An aspartate on a helix of the Alkalibacterium prebacteriocin places a negative charge amid the polar and hydrophobic side chains of the site targeted here. The binder is an antibody Fv, numbered sequentially along each chain. All structures and binding effects are computational estimates that only experiments could confirm.

Target sequence: MNKSEQNQLIDLMSTAYSDPEVKTDGQMHQLLFDYAKQLSEGHNGRPICVGLSKEIGYFSLRNNMNTPQSLIELHNFVSPVQLSYGERMSATWWPGGG

Starting design: VH: EVQLVQSGAEVKKPGASVKVSCKASGYTFTISNMHWVRQAPGQGLEWIGYIRTFIDKATYRRKFQGRVTMTADTSTSTVYMELSSLRSEDTAVYYCARANIRGGRSFIDYWGQGTLVTVSS VL: DVQVTQSPSSLSASVGDRVTITCRSSQSLLDSDGKNDLSWYLHKPGKAPQLLIYEASNRASGVPDRFSGSGSGTDFTLTISSLQPEDFATYYCQQYYDVPWTFGQGTKVEIK

The two are predicted to dock like this:
Amino acid sequence: MNKSEQNQLIDLMSTAYSDPEVKTDGQMHQLLFDYAKQLSEGHNGRPICVGLSKEIGYFSLRNNMNTPQSLIELHNFVSPVQLSYGERMSATWWPGGG
Amino acid sequence: EVQLVQSGAEVKKPGASVKVSCKASGYTFTISNMHWVRQAPGQGLEWIGYIRTFIDKATYRRKFQGRVTMTADTSTSTVYMELSSLRSEDTAVYYCARANIRGGRSFIDYWGQGTLVTVSS
Amino acid sequence: DVQVTQSPSSLSASVGDRVTITCRSSQSLLDSDGKNDLSWYLHKPGKAPQLLIYEASNRASGVPDRFSGSGSGTDFTLTISSLQPEDFATYYCQQYYDVPWTFGQGTKVEIK
């Protein structure tokens, strides 16, 4: 993951971290902070992207597939397909769609 | 609505330091980054650096590296910029500026009122 | 570093005139999402700068529709379709494609 992609990823995490619908989930909220901090310190972004994708999935399941747009956009960015192309995913990729 | 209120004007001697504050209101502080830009008399706008507020992590323009420190205090929604080893060419109006994030990219959308820092012997 | 250069450095125009300011970048500002990382600001003495245009062509909220931005890649234009007395100011383009972020030198618009 290049520096531009890393910066975009951290920006998307900042948006999700600040989302009122995400703030009520302490598990996701802390994860976003911890992963963004690790990225900013030079940690490998690929394990973080895998972890984010997994935990957003778990968030969706525990919230009856009511996933905030901020997490949908973050999930679309961290997908292996989207990361290899550096492009945003469409909203229709996410299971449950919203 | 969105407001960035900066601390008041400062007069400093060469070699001193200055710390300028920028208090944000009208939005969720951690949603955006804070940039600092200055304008010396008769000059254009010069970018100094920025801070990611939610993780308190800054990036500085190379010419300021080692002399500038930016910090964020989420409990007061306030960002600080400290510039050390002041010289007469550091005389400028210093602005904080909020960077709005769209699609994983950011650009400045709101500015503070500016803080005049005068460095004179 | 990416440099942006404005033209002209100053101009004089009458109320009602169409005003055009150009901004040239030392490299393309077109990002991977097809958007240009270029903004325009209005700055009056004693006041904070004000965002006019972002992504080269999107007007910021509350900005009158006489302001428009155009261009792509390296060449960009700010147009004021009918100059008003309140448009007397200095205008800056700014690239946010790469750090360090850089501003044009400014264009002073004087109403005469």

In the starting model, that aspartate, target Asp11, forms a salt bridge with heavy-chain Arg52 and a hydrogen bond with heavy-chain Asn33. Nearby, heavy-chain Phe54 rests against target Ile10, Ser14, Tyr17 and Ala36. Each candidate is built from and compared with the parent, meaning the best design so far.

The first candidate has phenylalanine in place of heavy-chain Arg52 and aspartate in place of heavy-chain Gly103, and it is predicted to destabilize the complex greatly. Besides its salt bridge, the CDR-H2 arginine hydrogen-bonds to target Asn7 and lies against Ile10, whereas the glycine has no consistent contact. The candidate cannot be placed reliably on the target, plausibly because phenylalanine offers neither charge nor hydrogen-bond donors.

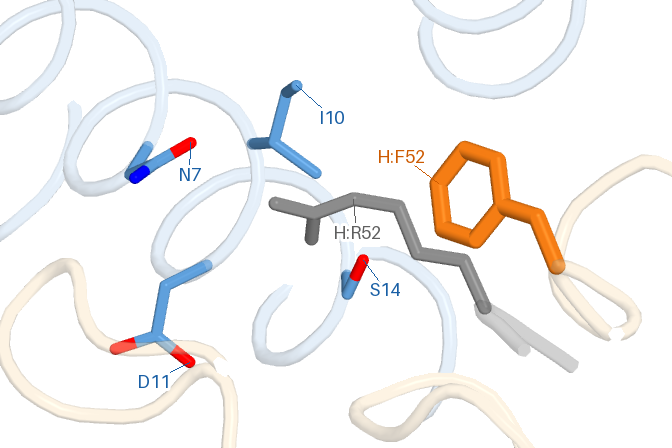
Phenylalanine in place of heavy-chain Arg52 near target Asn7, Ile10 and Asp11, with the old side chain gray, the new one orange and target residues blue. These views use one predicted model apiece and draw its polar contacts as dashes; the description keeps to bonds found in a majority of the models.

With asparagine in place of heavy-chain Lys57 and tyrosine in place of light-chain Asp33, the next candidate is comparable by the score. Asparagine, like lysine, only grazes target Ser40. The tyrosine reaches target Gln8 and Phe77, where the aspartate has no regular partner, but the added contact brings no evident net gain, and the parent stays.

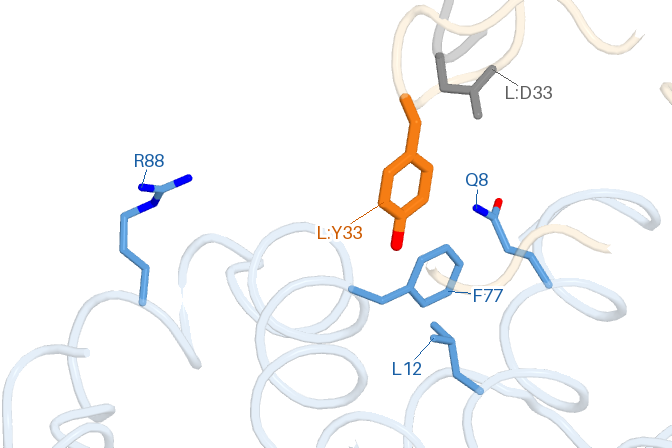
Tyrosine in place of light-chain Asp33, near target Gln8 and Phe77.

Tyrosine in place of heavy-chain Arg52, with tryptophan in place of light-chain Asp33, underperforms badly in silico. No dependable binding arrangement emerges. Since the light-chain aspartate has no lasting contact to lose, the likelier cause is that neutral tyrosine cannot form the salt bridge to target Asp11.

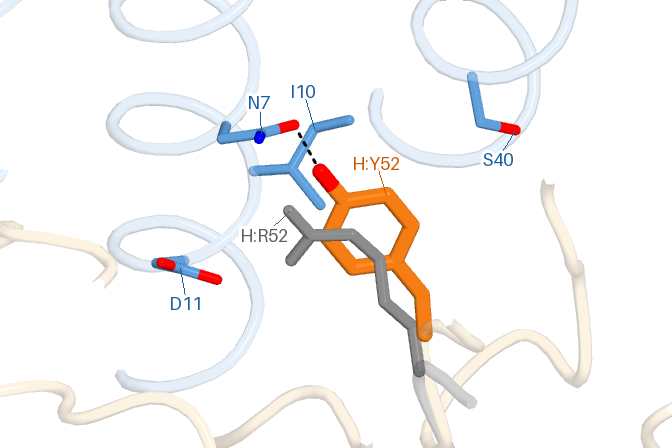
Tyrosine in place of heavy-chain Arg52, near target Asn7, Ile10 and Asp11.

A candidate with phenylalanine in place of heavy-chain Arg102 and asparagine in place of light-chain Asp33 is far inferior by the score. Neither original residue engages the target consistently, and the candidate's placement is uncertain, so the contacts do not explain this result.

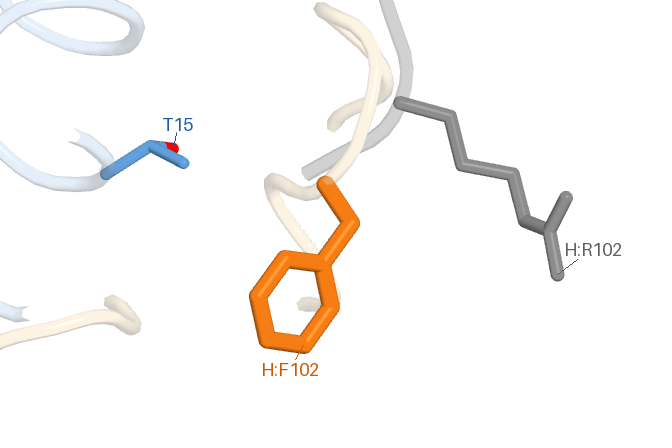
Phenylalanine in place of heavy-chain Arg102, overlaid on the parent's pose near target Thr15.

Serine in place of heavy-chain Tyr50, together with tryptophan in place of heavy-chain Arg52, is predicted to destabilize the complex severely. The tyrosine only brushes target Asn7, while the arginine bonds to both Asn7 and Asp11. The new interface is unresolved, but exchanging those polar bonds for a bulky ring probably contributes.

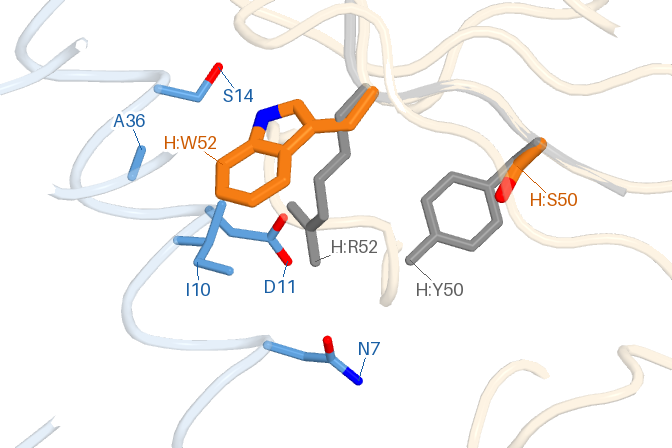
Serine and tryptophan in place of heavy-chain Tyr50 and Arg52, overlaid on the parent's pose near target Asn7 and Asp11.

Next come proline in place of heavy-chain Ile55 and asparagine in place of heavy-chain Arg102, which underperform by a wide margin in silico. In the parent, the isoleucine covers target Phe33, Ala36 and Lys37, and its backbone hydrogen-bonds to that lysine. Proline could reduce this packing and distort CDR-H2, although without a reliable model the effect cannot be assigned to either edit.

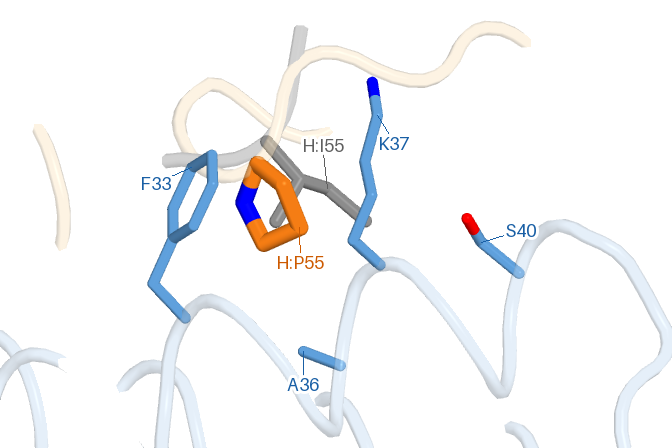
Proline in place of heavy-chain Ile55, overlaid on the parent's pose near target Phe33, Ala36 and Lys37.

Glutamate in place of heavy-chain Ile55, with tryptophan in place of heavy-chain Arg102, is much inferior by the score. The complex takes no well-defined form. A carboxylate might pair with target Lys37, but it should be costly to bury against Phe33 and Ala36. Removing the arginine may also matter.

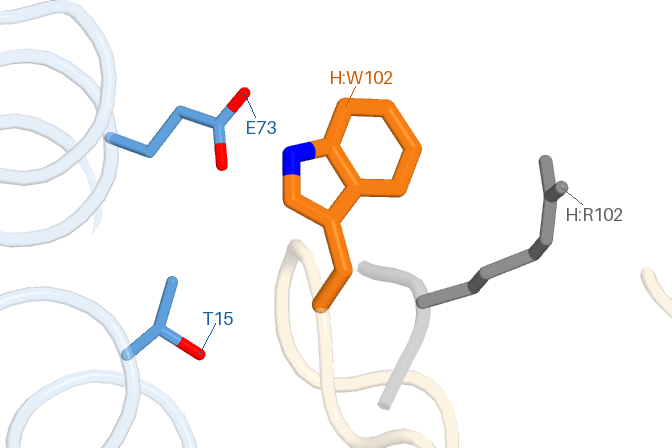
Tryptophan in place of heavy-chain Arg102, overlaid on the parent's pose near target Thr15 and Glu73.

Alanine in place of heavy-chain Thr30 and serine in place of heavy-chain Gly104 are together predicted to destabilize the complex sharply. The CDR-H1 threonine lies against target Tyr17, bonding to Ser18 through its hydroxyl and to Ser14 and Ser18 through its backbone. The glycine skims target Gln8, Asp11 and Leu12. Alanine lacks the hydroxyl and serine may crowd CDR-H3, but the model is too uncertain to distinguish these causes.

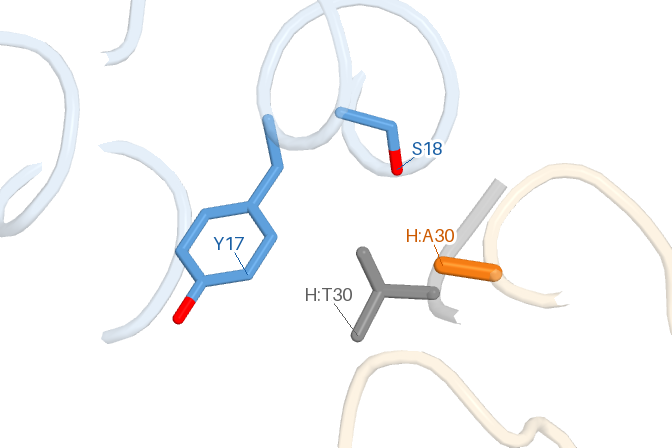
Alanine in place of heavy-chain Thr30, near target Tyr17 and Ser18.

The candidate with leucine in place of heavy-chain Arg105 and threonine in place of light-chain Ser32 greatly underperforms in silico. The arginine leans on target Gln8, while the serine has no settled contact. No convincing fit is found, perhaps because leucine suits that polar neighbourhood poorly.

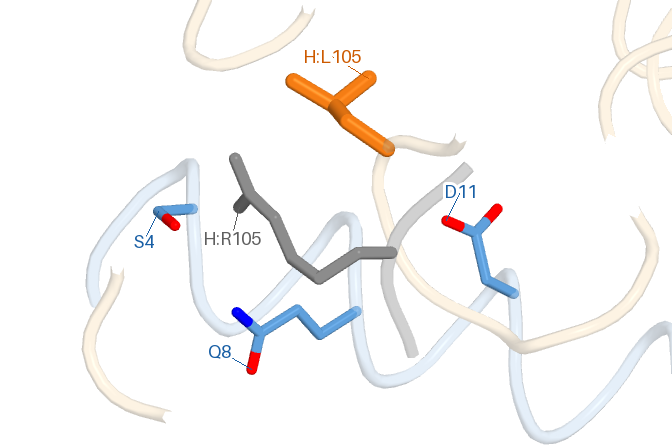
Leucine in place of heavy-chain Arg105, overlaid on the parent's pose near target Ser4, Gln8 and Asp11.

Glycine in place of heavy-chain Arg52, paired with valine in place of heavy-chain Lys57, is far inferior by the score. The lysine has only a glancing contact with target Ser40 to give up, whereas glycine removes the whole side chain that meets Asn7, Ile10 and Asp11. That deletion probably explains why the binder finds no definite position.

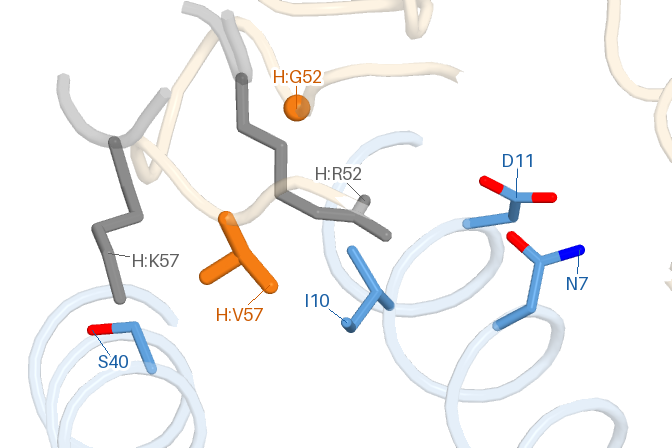
Glycine and valine in place of heavy-chain Arg52 and Lys57, near target Asp11 and Ser40.

Putting glutamine in place of heavy-chain Arg102 and leucine in place of heavy-chain Arg105 is predicted to destabilize the complex greatly. Of these CDR-H3 arginines, only the latter has a regular partner, target Gln8, and the new contacts cannot be trusted. So little contact hardly explains so large an effect, which may instead involve the loop's charge or shape.

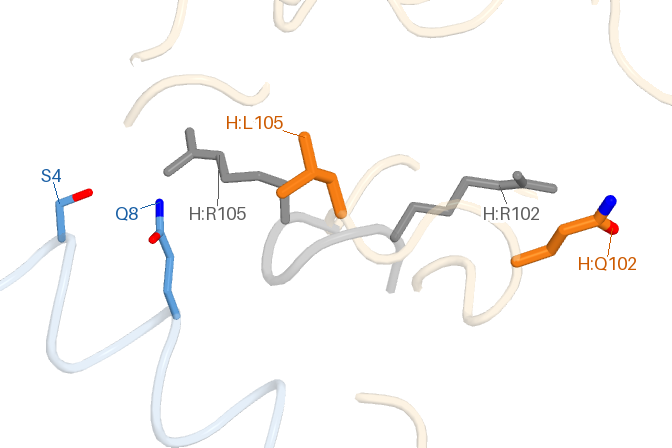
Glutamine and leucine in place of heavy-chain Arg102 and Arg105, overlaid on the parent's pose near target Ser4 and Gln8.

With asparagine in place of heavy-chain Ile31 and threonine in place of heavy-chain Ile101, the candidate greatly outperforms the parent in silico. Asparagine keeps the packing against target Thr15 and Ser18 and the backbone bond to Ser18, and adds a hydrogen bond to Thr15. Threonine retains the contact with target Asp11, reaches Ser14, and bonds to Thr15 through both backbone and side chain. Polar groups appear to suit this hydroxyl-rich stretch of helix better than hydrocarbon does, though neither edit is tested alone. Both pass into the new parent.

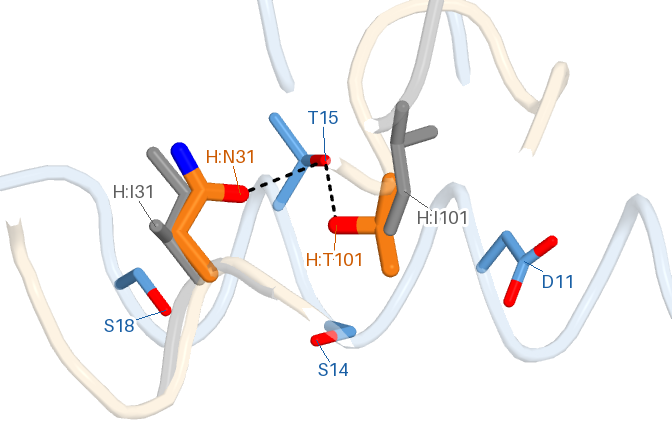
Asparagine and threonine in place of heavy-chain Ile31 and Ile101, near target Asp11, Ser14, Thr15 and Ser18.

Serine in place of heavy-chain Asn31, with alanine in place of heavy-chain Ile55, is inferior by the score. The binder adopts a different pose: position 31 leaves target Thr15 and Ser18 for a faint contact with Asn76, and position 55 leaves Phe33, Ala36 and Lys37 to graze Glu73. Alanine may be too small to hold the hydrophobic patch.

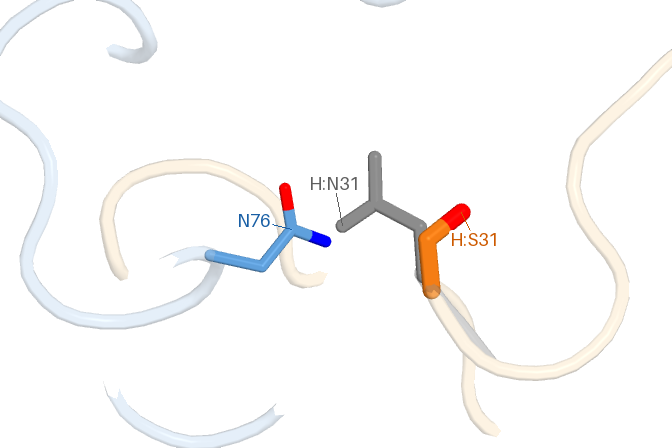
Serine in place of heavy-chain Asn31 near target Asn76, with the parent overlaid on the candidate's pose.

Serine in place of heavy-chain Asn31, now with tyrosine in place of heavy-chain Lys57, is predicted to stabilize the complex greatly. Serine gives up the contacts with target Thr15 but keeps the backbone bond to Ser18. Tyrosine rests against target Ser40, as lysine does in this parent, and adds a hydrogen bond to its backbone. Elsewhere, heavy-chain Arg52 gains a bond to the backbone of target Asn7, and heavy-chain Ile55 regains its backbone bond to target Lys37. Both edits are carried forward, their separate shares unknown. Because serine is tolerated here, alanine becomes the likelier cause of the preceding result.

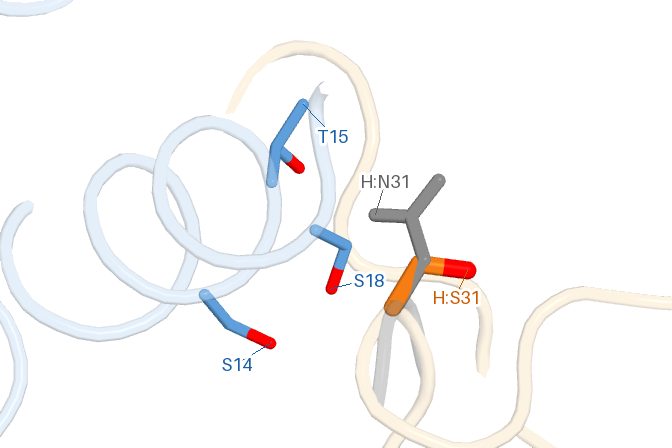
Serine in place of heavy-chain Asn31, near target Ser14, Thr15 and Ser18.

Aspartate in place of heavy-chain Asn33 and serine in place of heavy-chain Arg52 underperform severely in silico. Both original residues bond to target Asp11, and the candidate yields no credible docking. Removing a positive charge while setting a negative one beside that carboxylate probably turns attraction into repulsion.

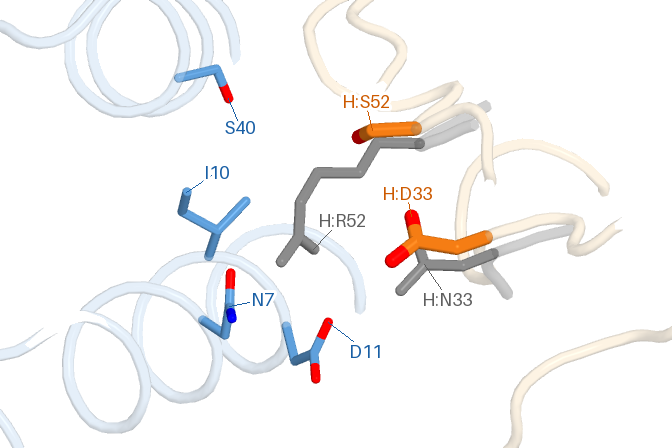
Aspartate and serine in place of heavy-chain Asn33 and Arg52, overlaid on the parent's pose near target Asn7 and Asp11.

A candidate with tyrosine in place of heavy-chain Arg52 and lysine in place of heavy-chain Tyr57 is much inferior by the score. The new tyrosine still meets target Ile10, but the bonds to Asn7 and the salt bridge to Asp11 disappear. Lysine loses the bond to target Ser40 and merely skims it and Glu41. Heavy-chain Thr101 also loses its packing against target Ser14, its side-chain bond to Thr15 and its bond to the Asp11 backbone, suggesting that the disturbance spreads between loops.

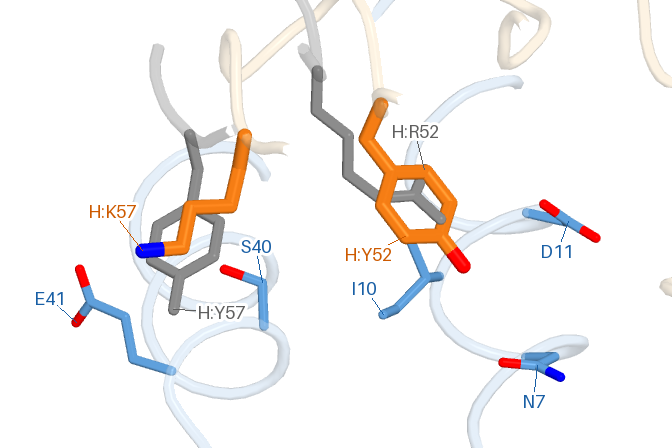
Tyrosine and lysine in place of heavy-chain Arg52 and Tyr57, near target Ile10, Asp11 and Ser40.

The best design overall carries serine in place of heavy-chain Ile31, tyrosine in place of heavy-chain Lys57 and threonine in place of heavy-chain Ile101. It is far superior to the start by the score, and its interface is modelled with confidence.

Final design: VH: EVQLVQSGAEVKKPGASVKVSCKASGYTFTSSNMHWVRQAPGQGLEWIGYIRTFIDYATYRRKFQGRVTMTADTSTSTVYMELSSLRSEDTAVYYCARANTRGGRSFIDYWGQGTLVTVSS VL: DVQVTQSPSSLSASVGDRVTITCRSSQSLLDSDGKNDLSWYLHKPGKAPQLLIYEASNRASGVPDRFSGSGSGTDFTLTISSLQPEDFATYYCQQYYDVPWTFGQGTKVEIK

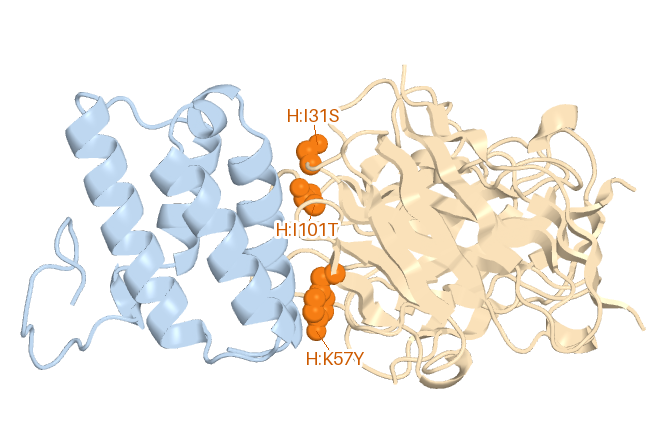
The final complex, with the target pale blue, the binder pale orange and side chains that differ from the start as orange spheres.

Against this target, the predictions favor a heavy-chain interface organized around target Asp11, with arginine at position 52 to pair with its charge and a neutral hydrogen-bonding asparagine at 33. Along target Ser14, Thr15 and Ser18, they favor small polar residues, namely heavy-chain Thr30, Ser31 and Thr101. Heavy-chain Phe54, which is never varied, and Ile55 supply hydrophobic bulk over target Ile10, Met13, Tyr17, Phe33 and Ala36, while heavy-chain Tyr57 both packs against and bonds to target Ser40.

Although the evidence comes from paired edits, the predictions argue against aromatic or small residues at heavy-chain position 52, an acid facing target Asp11, and proline, glutamate or alanine at heavy-chain position 55. They also favor leaving the arginines and glycines at heavy-chain positions 102 to 105 intact, however modest their direct contact with the target appears.